# An antibody against the helix and strands of a HicB antitoxin

The surface this binder covers combines a helix, neighbouring strands and their connecting loops, with hydrophobic side chains set among many acidic ones. It belongs to a type II toxin-antitoxin system HicB family antitoxin from Longimicrobium sp., and the sequence may represent one domain of that protein.

Target sequence: MIYRDYTASYEFDADDGVLHGRVEGIRDIVTFEAERVEDLEREFQISVDVYLEHCARKGREPNRPGEQRKRAAS

Starting antibody Fv: VH: EVQLVESGGVLVKPGGSLKLSCAASGFNFSYYGMSWVRQTPEKRLEWVATIRRNGENKYYTDDVKGRFTVSRDNARNNLFLQMSHLRSEDTGIYYCSRDLHGGIGGFWGRGTTLTVSS VL: DIQMTQSPTSLSVSVGETVTITCRISENINNRLAWYQQKEGKSPQLLVYAASVLGDGVPSRFSGSGSGTQYSLKINSLQSEDFGNYYCQHYGYRTSTFGGGTKVEIK

Here is the predicted structure of the unmutated complex.
Amino acid sequence: MIYRDYTASYEFDADDGVLHGRVEGIRDIVTFEAERVEDLEREFQISVDVYLEHCARKGREPNRPGEQRKRAAS
Amino acid sequence: EVQLVESGGVLVKPGGSLKLSCAASGFNFSYYGMSWVRQTPEKRLEWVATIRRNGENKYYTDDVKGRFTVSRDNARNNLFLQMSHLRSEDTGIYYCSRDLHGGIGGFWGRGTTLTVSS
Amino acid sequence: DIQMTQSPTSLSVSVGETVTITCRISENINNRLAWYQQKEGKSPQLLVYAASVLGDGVPSRFSGSGSGTQYSLKINSLQSEDFGNYYCQHYGYRTSTFGGGTKVEIK
């Protein structure tokens, strides 16, 4: 799934009976859940919109995929 | 400014019914899950119910199943808790909270006090 | 059902001391744990979620740690505004459970 340059992955959590999604390639934690596969894209898009709105309201630069640089562990 | 304002808490006799309201403003209400959490006179926090942003997925603590119904009106930015068959154990301050993600109470109202007593 | 044990039930401490509050859970909750602060007469406020992520605007003297079945909230160099009640919460998709609370009061 791709939305506003963000991508996501999801997996089925059998214990909770829910699809658990995560926005990939960023440091900040952005997640979403859906009970049906057909709802995943909508939940993903809303979670990205909420994340970006939050960053804008706080005057913080949102993390963007592909802008992160790998660093050696110290 | 984000605001959550609960109302409707009163003194009610055991077996009675009551509907609590939470008026939301300052944010896109339809984008957030919402929860009811109560605080007992002993200061314990107890999760009561959660309703997802779509208004269809609802979850309750076992103690209130069959007695309480959570609902929301996304057009009017309101969250509700319909309660019936009230017991003395339901006494407390009822908070509405806006979920951060997955049921985390990211923002809380000021609460409304329910007393269930003979 | 998930059982949560929060300890200690209360602490008497002085400003400047370091405080650790522990939450033990009956099963692995995969870091789905939050911490809240409630000052007298106020509603709860989020401090930490995902076991270790500070909420917005939370002072850096607060930190969360742990994994699996045991988690801790640490307050380094406690300030006068930090007295109050603290609660852990396990948050699942379908259920949520709070710990019994810890009262942190002035010695």
């Amino acid at each position: 799934m791709i939305y506003r340059d963000y991508t996501a992955s999801y997996e089925f959590d059998a214990d909770d009976g829910v699809l658990h999604g995560r926005v990939e390639g960023i440091r900040d934690i952005v997640t979403f859940e859906a009970e049906r596969v057909e709802d995943l894209e909508r939940e993903f898009q809303i979670s990205v919109d909420v994340y970006l709105e939050h960053c804008a309201r706080k005057g913080r630069e949102p993390n963007r995929p592909g802008e992160q640089r790998k660093r050696a562990a110290s | 400014e984000v605001q959550l304002v609960e109302s409707g808490g009163v003194l009610v006799k055991p077996g009675g019914s009551l509907k609590l309201s939470c008026a939301a403003s300052g944010f896109n209400f339809s984008y957030y899950g919402m929860s009811w959490v109560r605080q007992t006179p002993e200061k314990r926090l107890e999760w009561v119910a959660t309703i997802r942003r779509n208004g269809e997925n609802k979850y309750y603590t076992d103690d209130v199943k069959g007695r309480f119904t959570v609902s929301r009106d996304n057009a009017r930015n309101n969250l509700f808790l319909q309660m019936s068959h009230l017991r003395s154990e339901d006494t407390g301050i009822y908070y509405c909270s806006r979920d951060l993600h997955g049921g985390i109470g990211g923002f809380w109202g000021r609460g409304t006090t329910l007393t269930v007593s003979s | 059902d998930i059982q949560m044990t929060q300890s200690p039930t209360s602490l008497s401490v002085s400003v400047g001391e370091t405080v650790t509050i522990t939450c033990r859970i009956s099963e692995n909750i995969n870091n789905r744990l939050a911490w809240y602060q409630q000052k007298e007469g106020k509603s709860p406020q989020l401090l930490v979620y995902a076991a270790s992520v500070l909420g917005d605007g939370v002072p850096s003297r607060f930190s969360g740690s742990g994994s699996g079945t045991q988690y801790s909230l640490k307050i380094n160099s406690l300030q006068s505004e930090d007295f109050g009640n603290y609660y852990c919460q396990h948050y699942g998709y379908r259920t949520s459970t709070f710990g019994g609370g810890t009262k942190v009061e002035i010695k």

All structures and binding effects described here are computed, and none has been measured in a laboratory. Antibody residues carry H: for the heavy chain or L: for the light chain, while target residues have no prefix. Numbering is sequential along each chain. Each variant is compared with the parent sequence, the best design so far, and its substitutions are carried forward only after a predicted gain.

## The helix face and the acidic strands

What happens with Y to A at position H:31 and Y to V at position L:93? The result is a large predicted loss. In the parent sequence, H:Y31 of CDR-H1 rests against helix residues I46 and V50, while L:Y93 of CDR-L3 lies across D16, V18, E33 and E35 and hydrogen bonds to E35. The variant cannot be placed reliably. Smaller side chains probably leave these surfaces uncovered, but neither substitution is isolated.

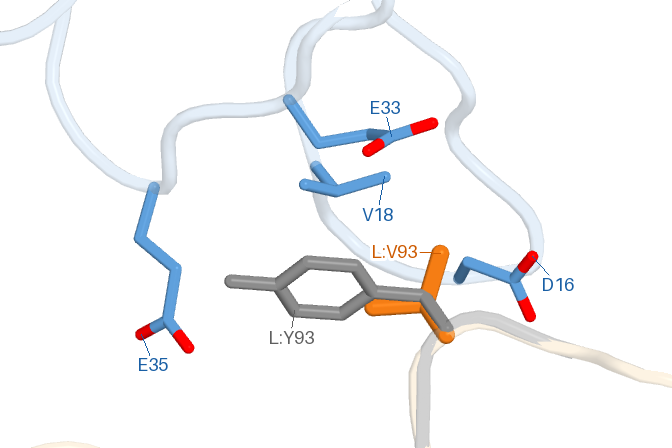
Y to V at L:93, overlaid on the parent pose near D16, V18, E33 and E35, with the old side chain gray, the new orange and target residues blue. The close-ups each come from a single predicted structure, whose polar contacts are dashed; the text goes by what most predictions agree on, which may be fewer bonds.

How does H to F at position H:101 fare? It is predicted to destabilize the complex. This CDR-H3 histidine only grazes I29 and T31, and the phenylalanine variant has no dependable pose. The contacts do not explain why the more hydrophobic ring fares worse in this parent sequence.

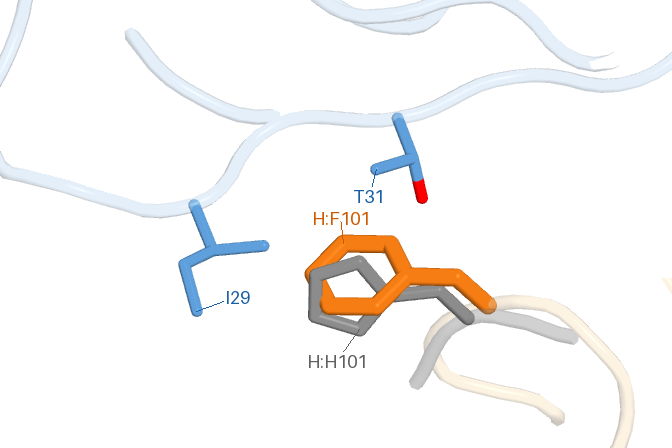
H to F at H:101, overlaid on the parent pose beside I29 and T31.

Does K in place of R matter at position L:94? Predicted binding is essentially unchanged. Arginine hydrogen bonds to the backbone of D16 and G17 and forms a salt bridge with E35, whereas lysine keeps the D16 bond and leans against that residue. L:Y93 loses its bond to E35, but H:H101 gains one to T31 and L:Y49 meets I29, perhaps compensating.

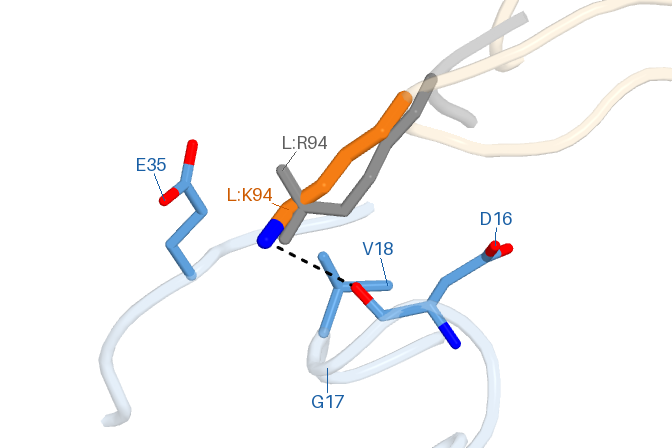
R to K at L:94, with D16, G17, V18 and E35.

What follows from Y to E at position H:31? A large predicted loss follows, with no trustworthy placement of the antibody. Glutamate offers little to replace the ring against hydrophobic I46 and V50, and its negative charge may be repelled by nearby D49.

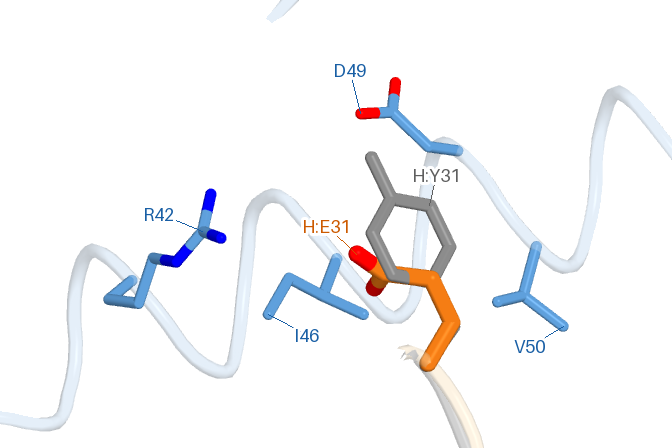
Y to E at H:31, overlaid on the parent pose near R42, I46, D49 and V50.

What about Y to H at position H:31, with Y to K at positions H:59 and L:93? Together they are predicted to destabilize the complex. The replaced tyrosines cover I46 and V50, hydrogen bond to E35 and contact the surface around V18. The new arrangement is uncertain, but the result suggests that positive charge near an acidic surface does not automatically make up for lost rings.

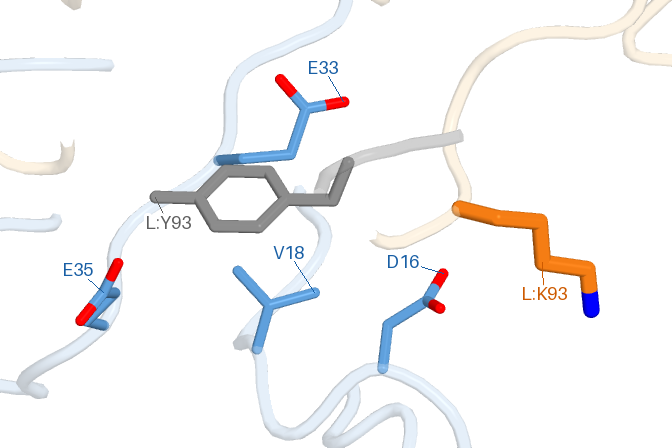
Y to K at L:93, overlaid on the parent pose near D16, V18, E33 and E35.

What does Y to R at position H:59 do by itself? It brings a predicted loss. The CDR-H2 tyrosine hydrogen bonds to E35, and although arginine could in principle pair with that carboxylate, no reliable pose emerges. The rigid ring may position its hydrogen bond donor better than a flexible chain can.

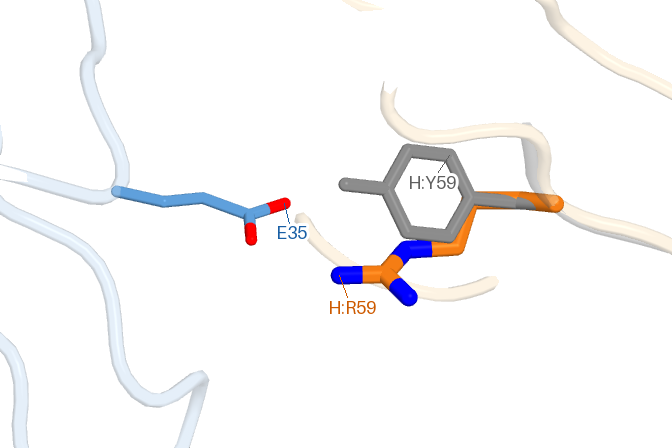
Y to R at H:59, overlaid on the parent pose beside E35.

How do G to A at position H:106 and R to K at position L:94 combine? The predicted effect is neutral. Neither residue at H:106 holds a lasting target contact, and L:K94 trades the bonds to D16, G17 and E35 for contact with V18. The antibody shifts, bringing H:H101 against V50 and H:I104 against V50 and H54, while L:Y93 loses its E35 bond. The added helix contact may offset the missing polar interactions.

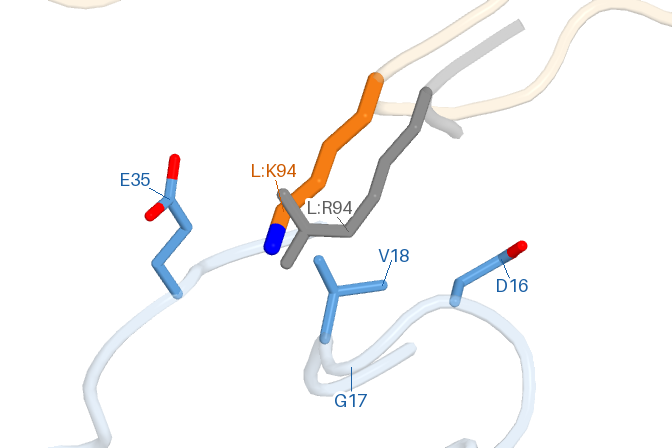
R to K at L:94, shown with D16, G17, V18 and E35.

What comes of Y to N at position H:32, Y to F at position L:93 and R to S at position L:94? They are predicted to destabilize the complex greatly, and the pose becomes uncertain. Asparagine lacks the ring that meets V50, phenylalanine lacks the hydroxyl that bonds to E35, and serine has neither the reach nor the charge of arginine. Any of these could contribute.

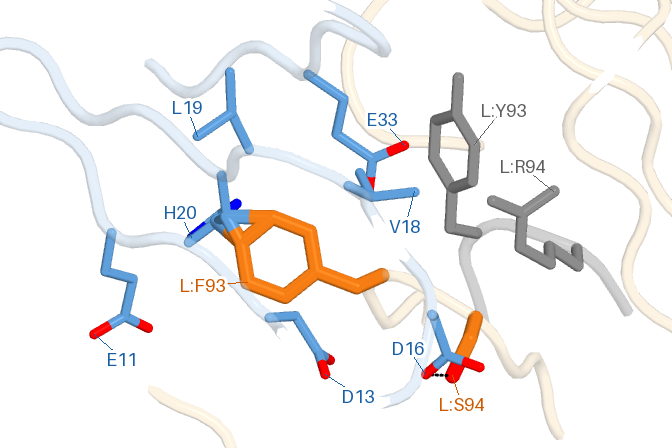
Y to F at L:93 and R to S at L:94, with target residues including D16, V18 and E33.

Do N to Y at position H:57 and R to I at position L:32 make a difference? Predicted binding stays about level. Tyrosine lies against E35 where asparagine hydrogen bonds to it, and isoleucine gives up only a faint contact with D13 and D16. L:D56 also comes against K58. These modest exchanges appear to balance, and the starting design remains the parent sequence.

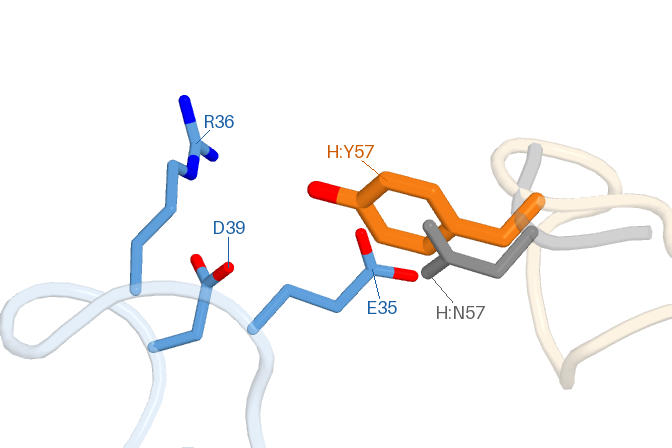
N to Y at H:57, with E35, R36 and D39.

## CDR-H3 and the light-chain loops

What is the effect of L to Y at position H:100, H to F at position H:101 and G to R at position L:92? The combination gives a predicted gain and becomes the parent sequence. H:Y100 brushes H54, where leucine had no lasting contact, and H:F101 settles against V30. L:R92 reaches an acidic loop that glycine left unengaged, bonding to the D15 backbone and forming a salt bridge with D16. Elsewhere, L:D56 meets K58. Since phenylalanine alone was unfavorable, its effect probably depends on its neighbours, though no single substitution can take the credit.

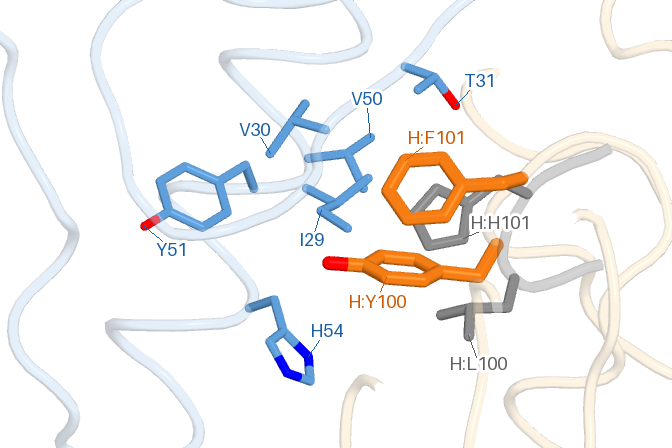
L to Y at H:100 and H to F at H:101, with I29, V30, T31, V50, Y51 and H54.

How does the complex respond to D to H at position H:99? The substitution is predicted to stabilize it greatly and is carried forward. Neither side chain makes a persistent target contact, so the contacts offer no explanation. Removing a negative charge near an acidic target might help, as might a change in the shape of CDR-H3.

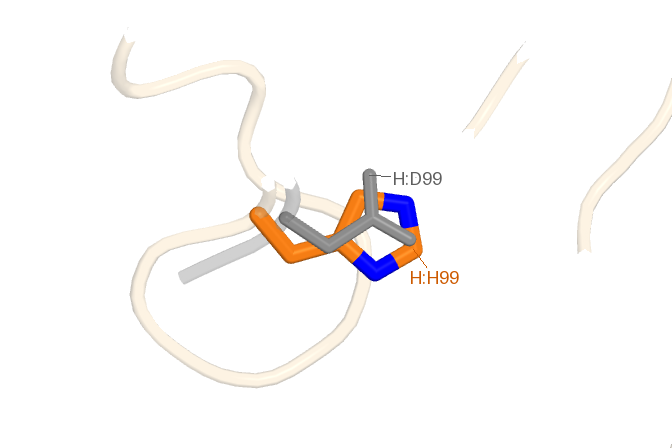
D to H at H:99, with no target residue close enough to draw.

What does A to M at position L:50 bring? It brings a predicted loss. Alanine and methionine both touch I29, but the variant lacks the salt bridges that L:R32 now makes with D13 and D16 in the parent sequence. Extra bulk in CDR-L2 may nudge the light chain away from those partners.

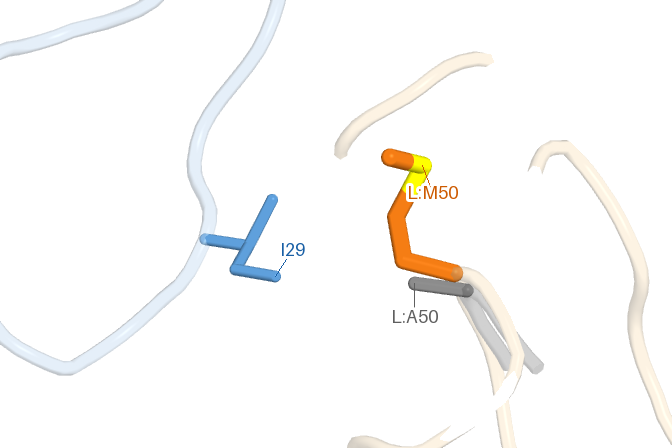
A to M at L:50, beside I29.

## The heavy-chain loops and the CDR-L1 rim

What happens with F to L at position H:27, Y to R at position H:31 and R to T at position H:53? The predicted loss is large. H:L27 drops a glancing contact with R57, while H:R31 still covers I46 and V50 and adds a salt bridge to D49. H:T53 bonds to R42 but surrenders arginine's salt bridge with E43, contact with I46 and hydrogen bond to S47. L:Y93 also loses its packing against D16. The change at H:53 is a plausible cause, though it is not tested alone.

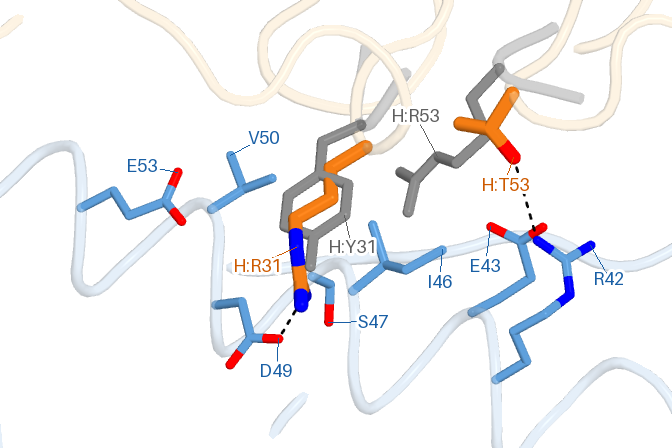
Y to R at H:31 and R to T at H:53, with R42, E43, I46, S47, D49, V50 and E53.

How do F to M at position H:27 and N to G at position H:57 fare? There is no appreciable predicted change. The faint touch on R57 and the hydrogen bond to E35 disappear without replacement, suggesting that neither is essential here.

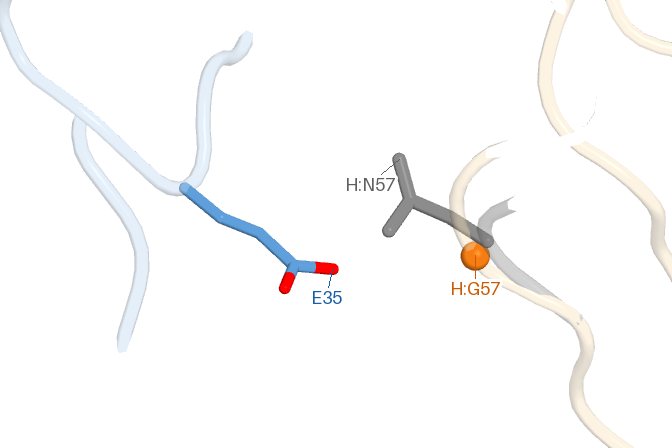
N to G at H:57, beside E35.

Does N to S at position L:30 alter the outcome? Predicted binding is much the same. Neither of these short polar side chains in CDR-L1 engages the target consistently, so there seems to be little to gain or lose between them.

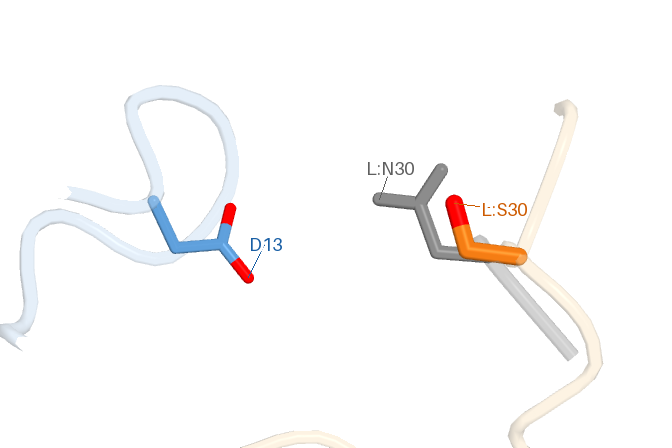
N to S at L:30, near D13.

What results from R to Y at position H:53 and Y to L at position H:100? The pair is predicted to destabilize the complex severely. H:Y53 touches E43 and I46 and bonds to R42, but lacks the E43 salt bridge and S47 bond. H:L100 loses tyrosine's contact with H54, H:F101 leaves Y51, and L:R94 releases the G17 backbone. New links from H:Y32 to E53, H:R52 to E43 and H:E56 to R42 apparently fail to compensate.

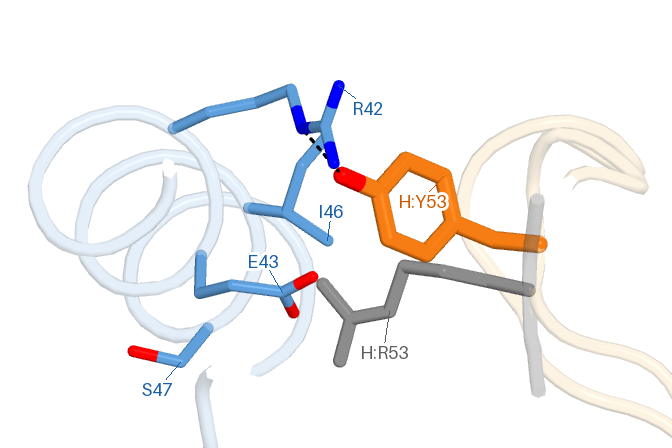
R to Y at H:53, with R42, E43, I46 and S47.

What about Y to R at position H:31 with N to R at position L:30? This is a predicted gain, and both enter the parent sequence. H:R31 preserves contact with I46 and V50, presumably through its long hydrocarbon stem, while L:R30 reaches E11 for a salt bridge that asparagine did not make. H:R53 adds a bond to the E43 backbone and L:Y49 meets I29, although L:R94 loses its E35 salt bridge. The contributions of the two substitutions cannot be separated.

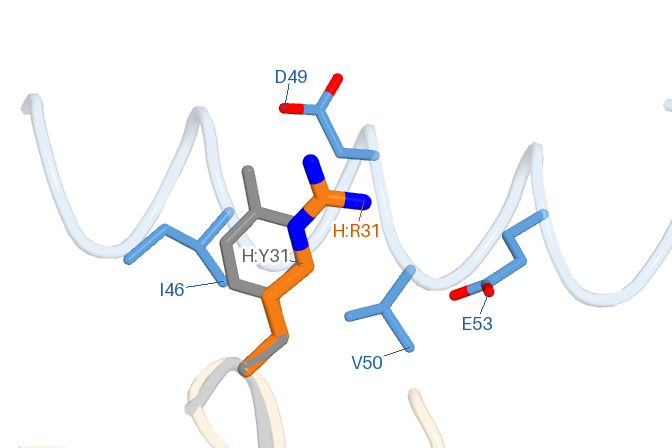
Y to R at H:31, with I46, D49, V50 and E53.

What does F to H at position H:101 do in this setting? It produces a large predicted loss. Phenylalanine nestles among I29, V30, Y51 and H54, with its backbone bonded to that of T31. Histidine touches V30 and bonds to the I29 backbone instead. H:R53 also loses its hydrogen bonds to S47 and the E43 backbone, while H:R31 gains a salt bridge with E53. The preference is opposite to that in the starting design, suggesting that the intervening substitutions let a nonpolar ring fit this site.

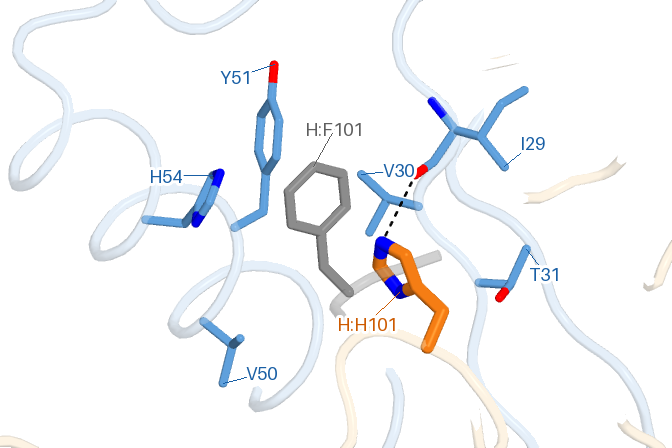
F to H at H:101, with I29, V30, T31, V50, Y51 and H54.

## The interface as a whole

The best design carries H:R31, H:H99, H:Y100, H:F101, L:R30 and L:R92. It shows a large predicted gain over the start and has a confidently modelled interface.

Final sequence: VH: EVQLVESGGVLVKPGGSLKLSCAASGFNFSRYGMSWVRQTPEKRLEWVATIRRNGENKYYTDDVKGRFTVSRDNARNNLFLQMSHLRSEDTGIYYCSRHYFGGIGGFWGRGTTLTVSS VL: DIQMTQSPTSLSVSVGETVTITCRISENIRNRLAWYQQKEGKSPQLLVYAASVLGDGVPSRFSGSGSGTQYSLKINSLQSEDFGNYYCQHYRYRTSTFGGGTKVEIK

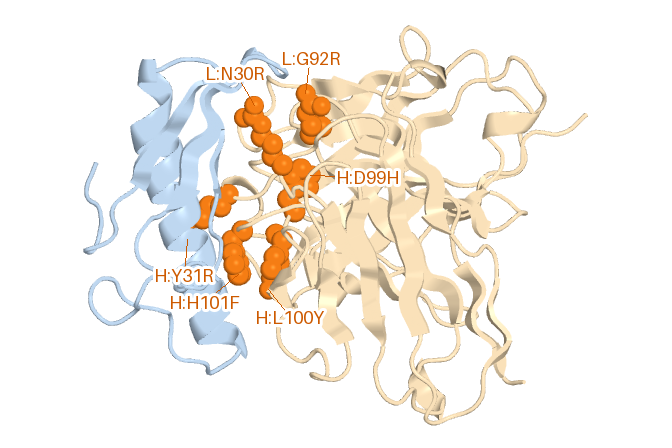
The final complex, with the target pale blue, the binder pale orange and side chains that differ from the start as orange spheres.

At the centre, the predictions favor phenylalanine at H:101 against I29, V30, Y51 and H54, in the company of H:Y100, H:H99 and L:R92. Histidine is strongly preferred to aspartate at H:99 despite making no lasting contact. Along the helix, they favor tyrosine or arginine at H:31 to cover I46 and V50. Tyrosine at H:32 and arginine at H:53 also look worth keeping, though that evidence comes from combined substitutions.

On the acidic side, the favored design places arginines at L:30, L:32 and L:92 opposite E11, D13 and D16, and keeps tyrosines at H:59 and L:93 to hydrogen bond with E35. H:57 is tolerant, and L:94 accepts lysine in the starting design. The predictions argue against glutamate at H:31, extra bulk at L:50, and trading the tyrosines around E35 for small or flexible charged side chains.